Substitutions in a nanobody against a Bosea lathyri nuclease homologue

The target was a nuclease homologue from Bosea lathyri, possibly a single domain of it.

Target sequence: MVRLDGVEGPGASDVCLDETGAKWACGLQARAALHNLLAGSTLYCKPRQSLGPDQYTSRCVLGSVGGSNWTDRDLAFLLVELGWARPTGTMIERLAPYARAAQQGKLGLWRGDWSIAPPARVN

Starting nanobody, numbered sequentially like the target: QVQLVETGGGLVQPGGSLRLSCTASGFTFSLYSTTWYRQAPGKQRELVAVILDLTGVTNYTDSVRGRFTISRDNTKNMVYLQMNSLKPEDTAVYYCNVYDSDSWGQGTQVTVSS

This is the structural model for those sequences.
Amino acid sequence: MVRLDGVEGPGASDVCLDETGAKWACGLQARAALHNLLAGSTLYCKPRQSLGPDQYTSRCVLGSVGGSNWTDRDLAFLLVELGWARPTGTMIERLAPYARAAQQGKLGLWRGDWSIAPPARVN
Amino acid sequence: QVQLVETGGGLVQPGGSLRLSCTASGFTFSLYSTTWYRQAPGKQRELVAVILDLTGVTNYTDSVRGRFTISRDNTKNMVYLQMNSLKPEDTAVYYCNVYDSDSWGQGTQVTVSS
């Protein structure tokens, strides 16, 4: 599993709340959205670094057939504009216009204002 | 590096309209989300509008919402900013940009004055 530099998103098994408070499988849907982005494309990743021992983040780009750099699209950015990730750290300012547009459009996890439920436990 | 050229600026009276155009060399807009920024003399560059690549979703800074419209024409490889009901406060140099670019064009001057 590769951790993308500068963004955070739901884990594959995460459940979110929508605008009515109803649960939905946002982790699975984010994974499906990632799968659709990768269809017909090549993913290239380079380690960035380093939050601790054996923990690193990566920058990944999604290339067309042939791998041209000017046509390669930053995966973290694509996930932000679809509402499946949001920026963290130093990327907050750089990605703010795009993240705010995704939020305004209620895309992805923004349909419930980014409400990720903790794992369910019986009370 | 991407290269961007802004056109369509000019002098216009308050209440008038202009349409700015953003063209690119060396890449295709259909692969990139695009922003418009503006910078008035003595002020910092500020965001005006954004259009997202994959969904076409748009957003605007509050002072232009309802007056300005960002749009994209993929058949002509162009992005536009339609500016209606212009006010003197809109006077600035306008720039377009894309996410993965550190390069800025020369911009296009918009002057709203009686």

All structures and binding effects here came from computation, not experiment.

Design 1 was p.Leu31Pro/p.Leu52Met. Binder Leu31 had no regular partner, while Leu52 in CDR2 sat against target Glu81, Tyr98, Ala101 and Ala102. The change was predicted to hurt binding badly. No reliable complex emerged. Methionine may have fitted that surface poorly, or proline may have distorted CDR1.

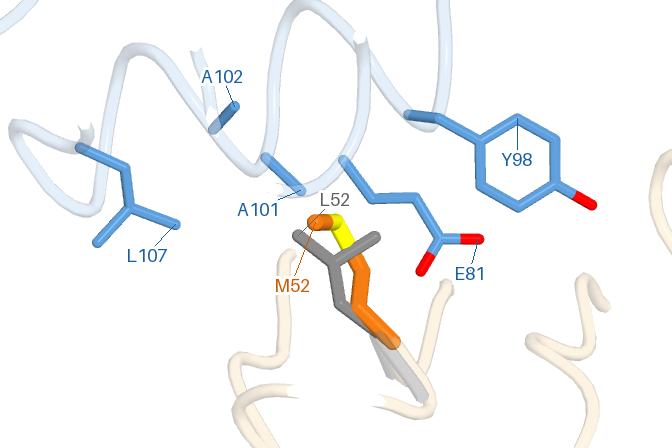
Binder p.Leu52Met near target Glu81, Tyr98, Ala101 and Ala102, with the old side chain gray, the new one orange and target residues blue. These views use one predicted model apiece and draw its polar contacts as dashes; some don't hold up in repeat predictions, and the text doesn't count them.

Design 2 was p.Gly26Ala/p.Phe27Tyr/p.Leu52Phe/p.Leu54Arg. Besides Leu52, it replaced the unengaged Gly26, Phe27 on target Trp70, and Leu54 on target Leu78, Glu81 and Leu82. This was likely a much poorer binder than the parent sequence. Its placement was uncertain, perhaps because bulk and charge disrupted CDR2's greasy contacts.

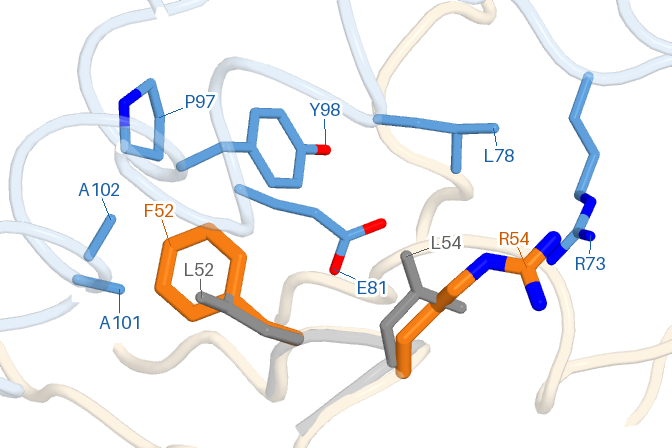
Binder p.Leu52Phe/p.Leu54Arg overlaid on the parent pose, near target Leu78, Glu81 and Tyr98.

Design 3 was p.Thr35Arg/p.Asp53Ser/p.Val98Tyr/p.Tyr99Phe. Binder Thr35 touched target Tyr98, which Val98 only grazed, and Asp53 paired with target Arg73. Tyr99 in CDR3 lay against target Asp74, Phe77, Arg94, Leu95 and Tyr98. Versus the parent sequence, this variant was probably far weaker. It could not be placed convincingly, possibly because arginine and tyrosine crowded target Tyr98.

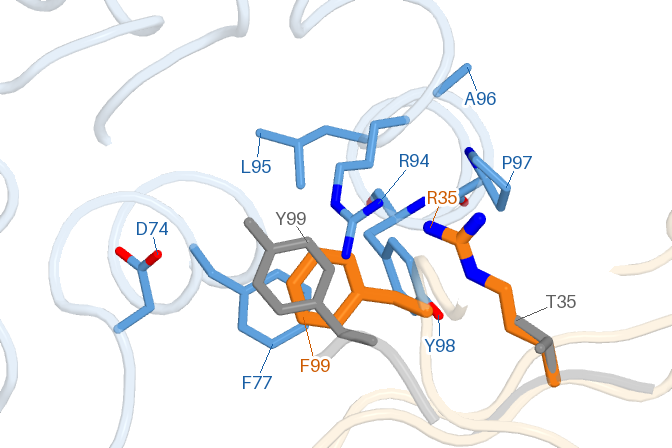
Binder p.Thr35Arg/p.Tyr99Phe overlaid on the parent pose, near target Phe77, Pro97 and Tyr98.

Design 4, p.Leu52Ala/p.Tyr99Asp, replaced two binder residues that both leaned on target Tyr98. It left the nanobody a much weaker predicted binder. There was no dependable pose, and stripping hydrophobic surface from two loops at once was a plausible cause.

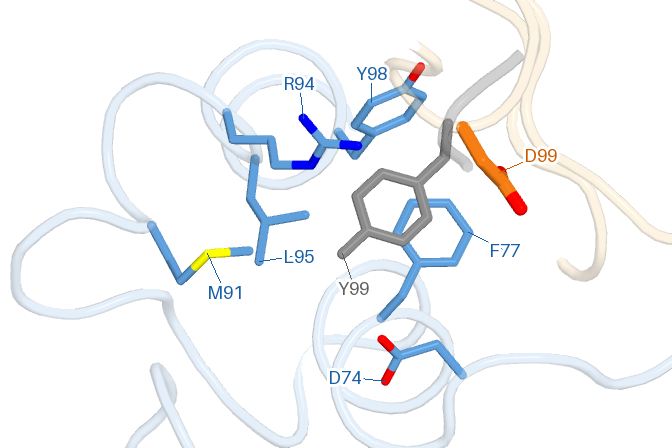
Binder p.Tyr99Asp overlaid on the parent pose, near target Asp74, Phe77 and Tyr98.

Design 5, p.Phe27Tyr/p.Tyr99Phe, added a hydroxyl to the ring on target Trp70 and removed one from the ring by target Phe77. As a pair, these appeared binding-neutral in the model, and the parent sequence stayed. Binder Tyr27 left Trp70, but Val98 picked it up, and Phe99 kept the old partners except target Arg94. The Tyr99 hydroxyl therefore seemed dispensable.

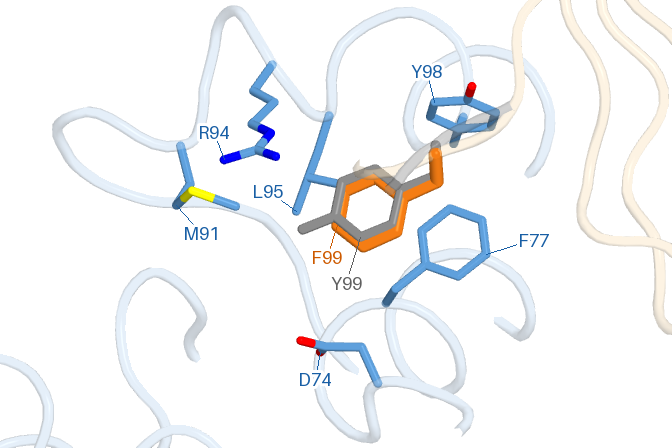
Binder p.Tyr99Phe near target Asp74, Phe77, Leu95 and Tyr98.

Design 6 was p.Phe27Leu/p.Val50Tyr/p.Leu52Lys/p.Thr55Tyr. Along with Phe27 and Leu52, it changed Val50, on target Tyr98, and Thr55, on target Leu107. The change was computed to hurt binding severely. No clear binding mode remained. A buried lysine and two added rings may have been too much for the close-fitting CDR2 face.

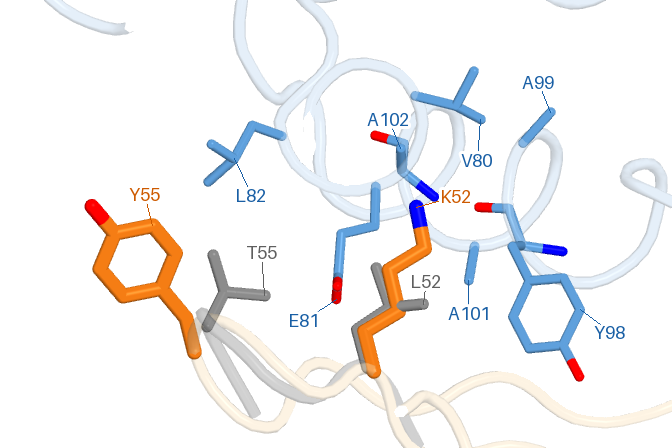
Binder p.Leu52Lys/p.Thr55Tyr overlaid on the parent pose, near target Glu81, Leu82 and Tyr98.

Design 7, p.Thr55Leu/p.Val98Leu, altered the binder's contact with target Leu107 and its glancing one with target Tyr98. It was likely a far poorer binder than the parent sequence. The model found no trustworthy arrangement, which those modest contacts did not explain.

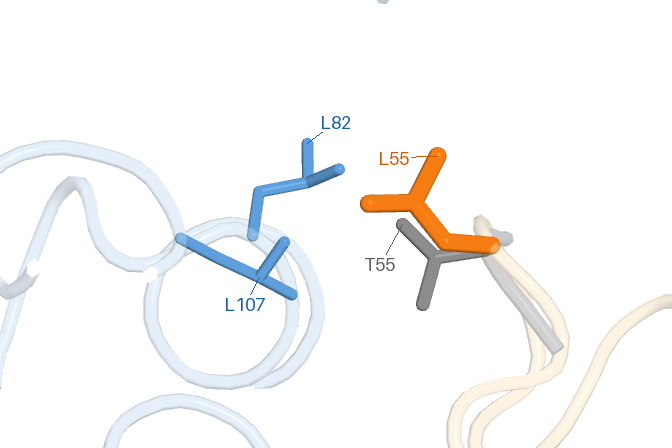
Binder p.Thr55Leu overlaid on the parent pose, near target Leu82 and Leu107.

Design 8 was p.Gly26Leu/p.Ser33Asn/p.Leu52Phe/p.Leu54Lys. It revisited Gly26 and both CDR2 leucines, and replaced Ser33, which hydrogen-bonded to target Glu81 and touched Phe77 and Tyr98. Against the parent sequence, it was probably much the weaker binder. The pose was again unresolved, as in design 2, which also put a ring at binder position 52 and a positive charge at 54.

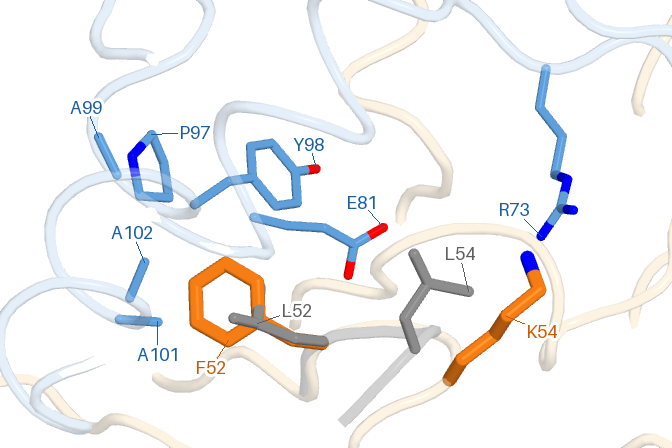
Binder p.Leu52Phe/p.Leu54Lys overlaid on the parent pose, near target Glu81, Tyr98 and Ala101.

Design 9, p.Tyr99Pro/p.Asp102Glu, replaced the broadly packed CDR3 tyrosine and an aspartate with no lasting contact. It left the nanobody a stronger predicted binder and became the parent sequence. Pro99 kept target Phe77 and Tyr98 and hydrogen-bonded through its backbone to target Arg94, while Glu102 formed a salt bridge with that arginine. Proline may have stiffened the loop while the longer acid supplied reach.

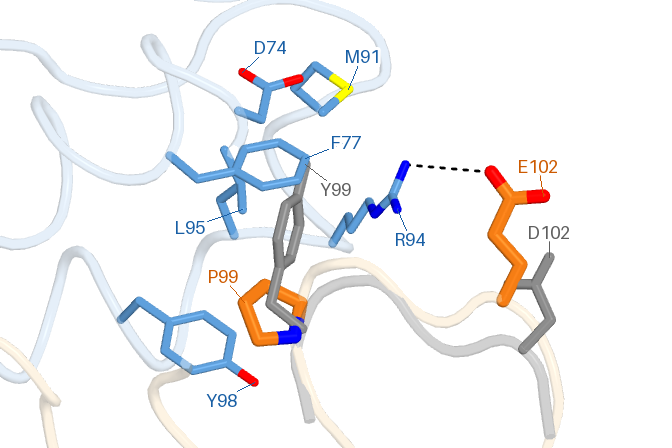
Binder p.Tyr99Pro/p.Asp102Glu near target Phe77, Arg94 and Tyr98.

Design 10, p.Pro99Arg/p.Glu102Tyr, replaced both of those new partners of target Arg94. Together, the substitutions appeared neutral for predicted binding and were not kept. Binder Arg99 still lay on target Phe77 and Tyr98 and added a salt bridge to Glu81, while Tyr102 hydrogen-bonded to Arg94. One set of polar contacts seemingly stood in for another.

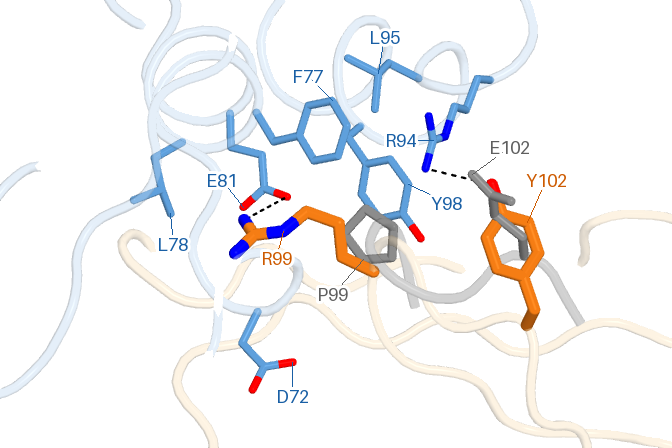
Binder p.Pro99Arg/p.Glu102Tyr near target Phe77, Glu81, Arg94 and Tyr98.

Design 11 was p.Leu31Ile/p.Asp53Leu. Binder Leu31 now touched target Thr71 and made a backbone hydrogen bond to Arg73, with which Asp53 formed a salt bridge. The change was predicted to help binding, giving a new parent sequence. Ile31 kept the hydrogen bond and packed against target Asn69, Trp70 and Arg73, while Leu53 met Trp70 and Glu81. Covering the tryptophan, and removing an acid near Glu81, may have outweighed the lost ion pair.

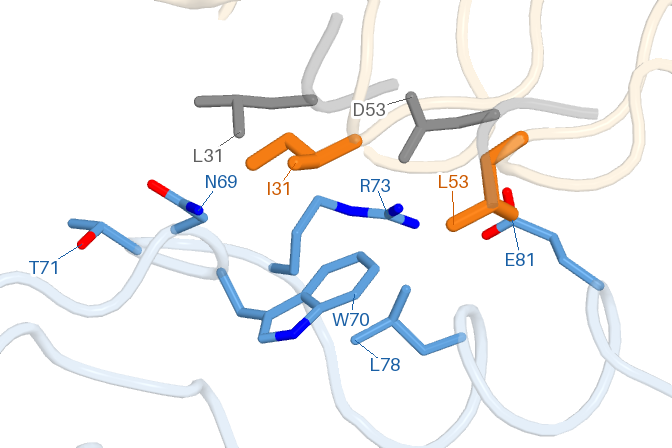
Binder p.Leu31Ile/p.Asp53Leu near target Asn69, Trp70, Arg73 and Glu81.

Design 12 was p.Ser33Ala/p.Asn59Met. Binder Ser33 hydrogen-bonded to target Glu81, and Asn59 did so to target Gln104 while touching Ala101. This was likely a poorer binder than the parent sequence. Ala33 retained only target Tyr98, and Met59 added packing on target Arg100 but lost its hydrogen bond. The extra surface apparently did not repay the missing polar contacts.

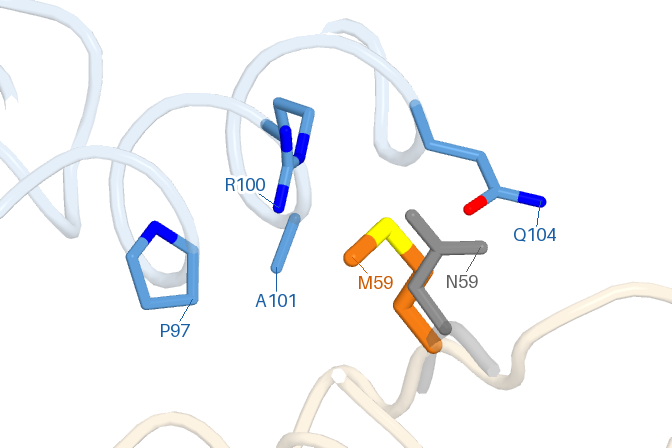
Binder p.Asn59Met near target Arg100, Ala101 and Gln104.

Design 13 was p.Leu54Met/p.Thr55Leu/p.Asn97Ile/p.Asp100Trp. Binder Leu54 now touched target Trp70, Thr55 touched Leu107, and Asn97 skimmed Tyr98. Asp100 paired with target Arg73 and bonded to the Asp74 backbone, though it sat near the like-charged Glu81. Versus the parent sequence, the variant was probably far weaker. Met54 moved to target Leu82, Leu55 lost contact, Ile97 stayed marginal, and Trp100 lay by target Arg59, Asp74, Met91 and Arg94. Binder Ile31 also lost much of its hold. Leucine at 55, shared with design 7, was one suspect.

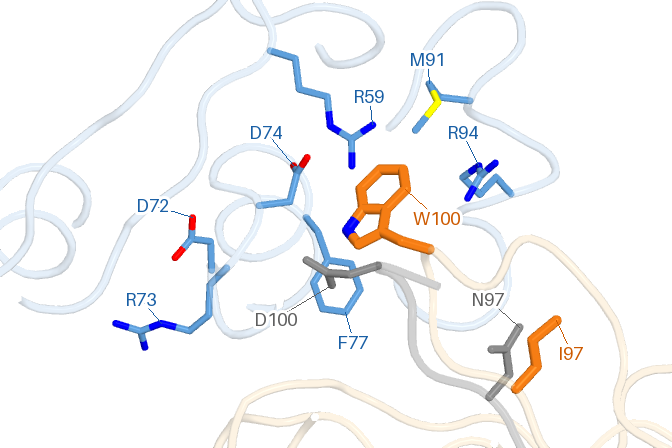
Binder p.Asn97Ile/p.Asp100Trp near target Arg59, Asp74, Met91 and Arg94.

Design 14 was p.Ile31Leu/p.Leu53Ala/p.Pro99Asn/p.Glu102Asp. Binder Ile31 and Leu53 covered target Trp70, Pro99 sat on Phe77, Glu81 and Tyr98, and Glu102 paired with target Arg59 and Arg94. The set left the nanobody a weaker predicted binder. The pose shifted: Leu31 and Ala53 hardly reached the target, Asn99 kept only Phe77, and Asp102 had no partner. Several anchors seemed to have loosened together.

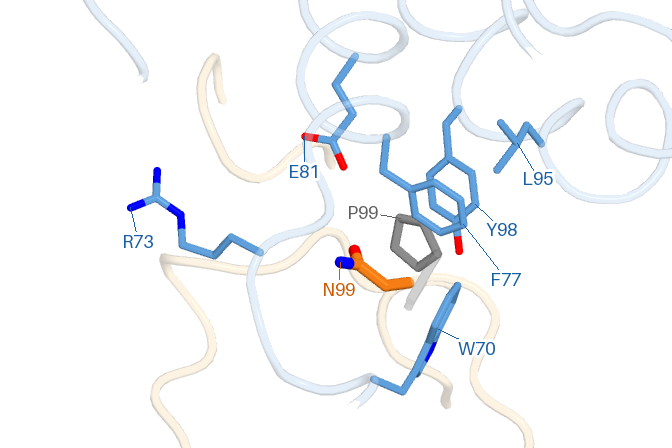
Binder p.Pro99Asn near target Phe77, Glu81 and Tyr98.

Design 15, p.Thr34Asn/p.Asp100Glu, changed a threonine that brushed target Tyr98 and the aspartate paired with target Arg73. As a pair, these appeared to disfavor binding in the model. Asn34 remained peripheral, while Glu100 kept the salt bridge and gained a backbone bond to target Arg94. The cost may have arisen in CDR1, where binder Ile31 lost target Asn69 and Trp70.

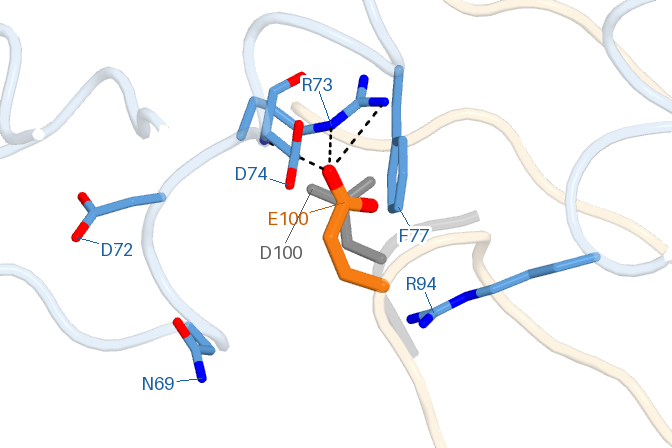
Binder p.Asp100Glu near target Arg73, Asp74, Phe77 and Arg94.

Design 16 was p.Ser30Asp/p.Tyr32Phe/p.Asp100His/p.Glu102Asp. Binder Ser30 was unengaged, Tyr32 and Asp100 contacted target Arg73, and Glu102 bridged target Arg59 and Arg94. The change was predicted to help binding, and this became the parent sequence. Asp30 made a backbone bond to Arg73, and Phe32 packed on target Trp70 and Phe77. His100 met target Asn69 and Trp70 and bonded through its backbone to Arg94, which Asp102 still paired with. Binder Val2 and Phe27 also reached Trp70. Enclosing that ring and removing the acid near Glu81 were plausible reasons, though no single substitution could be credited.

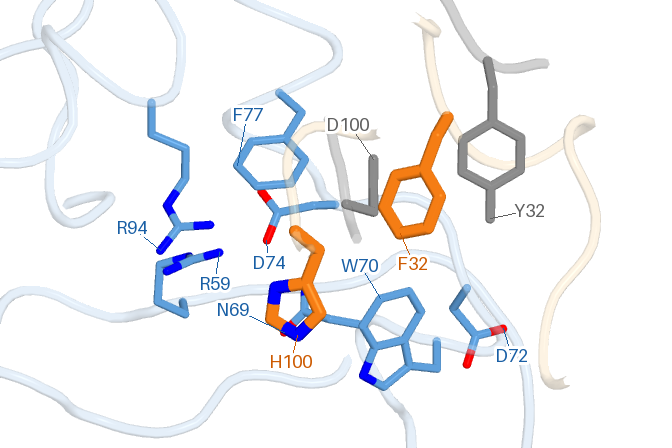
Binder p.Tyr32Phe/p.Asp100His near target Asn69, Trp70, Phe77 and Arg94.

Design 17 was p.Val50Leu/p.Asp102Asn. Binder Val50 rested on target Pro97, Tyr98 and Ala101, and Asp102 paired with Arg94. This was likely a much poorer binder than the parent sequence. Leu50 lost Tyr98, Asn102 scarcely reached Arg94, and CDR1 contacts thinned. Since uncharged Tyr102 had been tolerated in design 10, losing the arginine contact or crowding position 50 seemed likelier causes than charge alone.

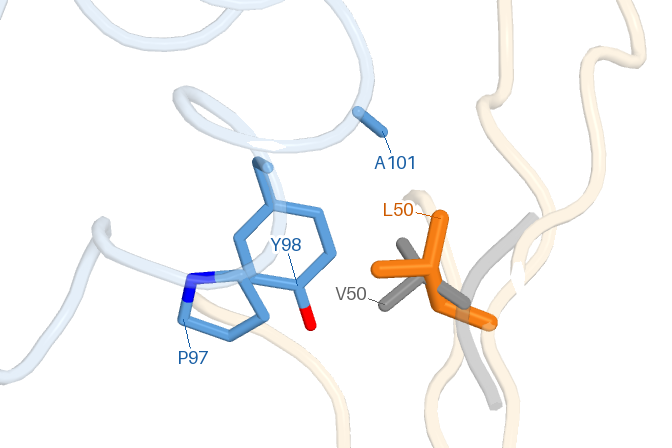
Binder p.Val50Leu near target Pro97, Tyr98 and Ala101.

Design 18 was p.Leu52Ile/p.Leu54Tyr. Binder Leu52 lay on target Glu81, Tyr98, Ala101 and Ala102, and Leu54 on target Leu78 and Leu82, with a backbone bond to Glu81. Versus the parent sequence, it was probably far weaker. No credible pose was found. Both replacements were largely hydrophobic, suggesting that shape mattered here too.

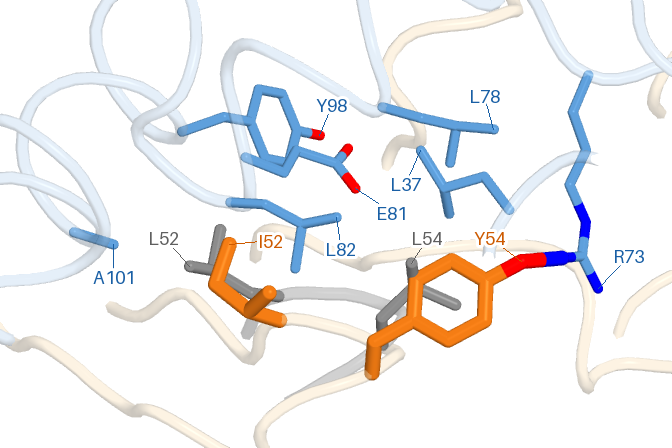
Binder p.Leu52Ile/p.Leu54Tyr near target Leu78, Glu81, Leu82 and Tyr98.

The best overall was design 16, which had a confidently modelled interface and was predicted to bind far better than the start. It carried p.Ser30Asp/p.Leu31Ile/p.Tyr32Phe/p.Asp53Leu/p.Tyr99Pro/p.Asp100His, with position 102 back at aspartate.

Final sequence: QVQLVETGGGLVQPGGSLRLSCTASGFTFDIFSTTWYRQAPGKQRELVAVILLLTGVTNYTDSVRGRFTISRDNTKNMVYLQMNSLKPEDTAVYYCNVPHSDSWGQGTQVTVSS

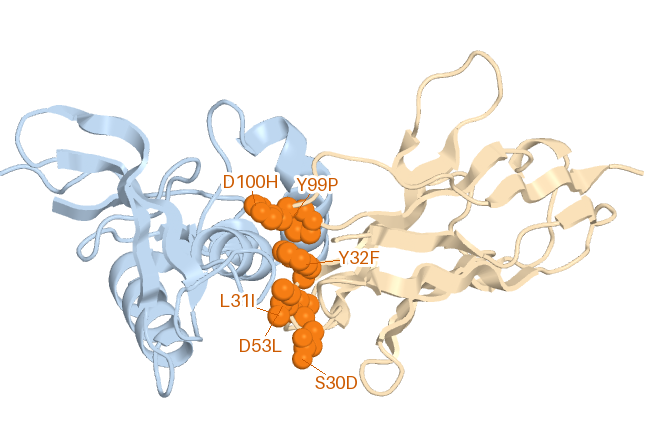
The whole final complex, with the target pale blue, the binder pale orange and side chains differing from the start as orange spheres.

For this target, the predictions favored aliphatic CDR2 side chains against the helices: binder Val50 and Leu52 by target Tyr98 and Ala101, and Leu54 by target Leu78 and Leu82. Every design replacing one of these or Thr55 fared far worse, although none changed a single residue alone. They also favored surrounding target Trp70 with nonpolar side chains and rings, here binder Phe27, Ile31, Phe32 and His100.

Among polar contacts, the models preferred keeping binder Ser33 on target Glu81, Asn59 by target Gln104, and a side chain at 102 that engaged target Arg94, usually an acid. Position 99 accepted several shapes that covered target Phe77 and Tyr98. The salt bridges from binder positions 53 and 100 to target Arg73 appeared expendable. The things to avoid, on these predictions, were extra bulk at 50 or 55, charge or altered shape at 52 and 54, and giving up hydrogen bonds at 33 and 59 for nonpolar side chains.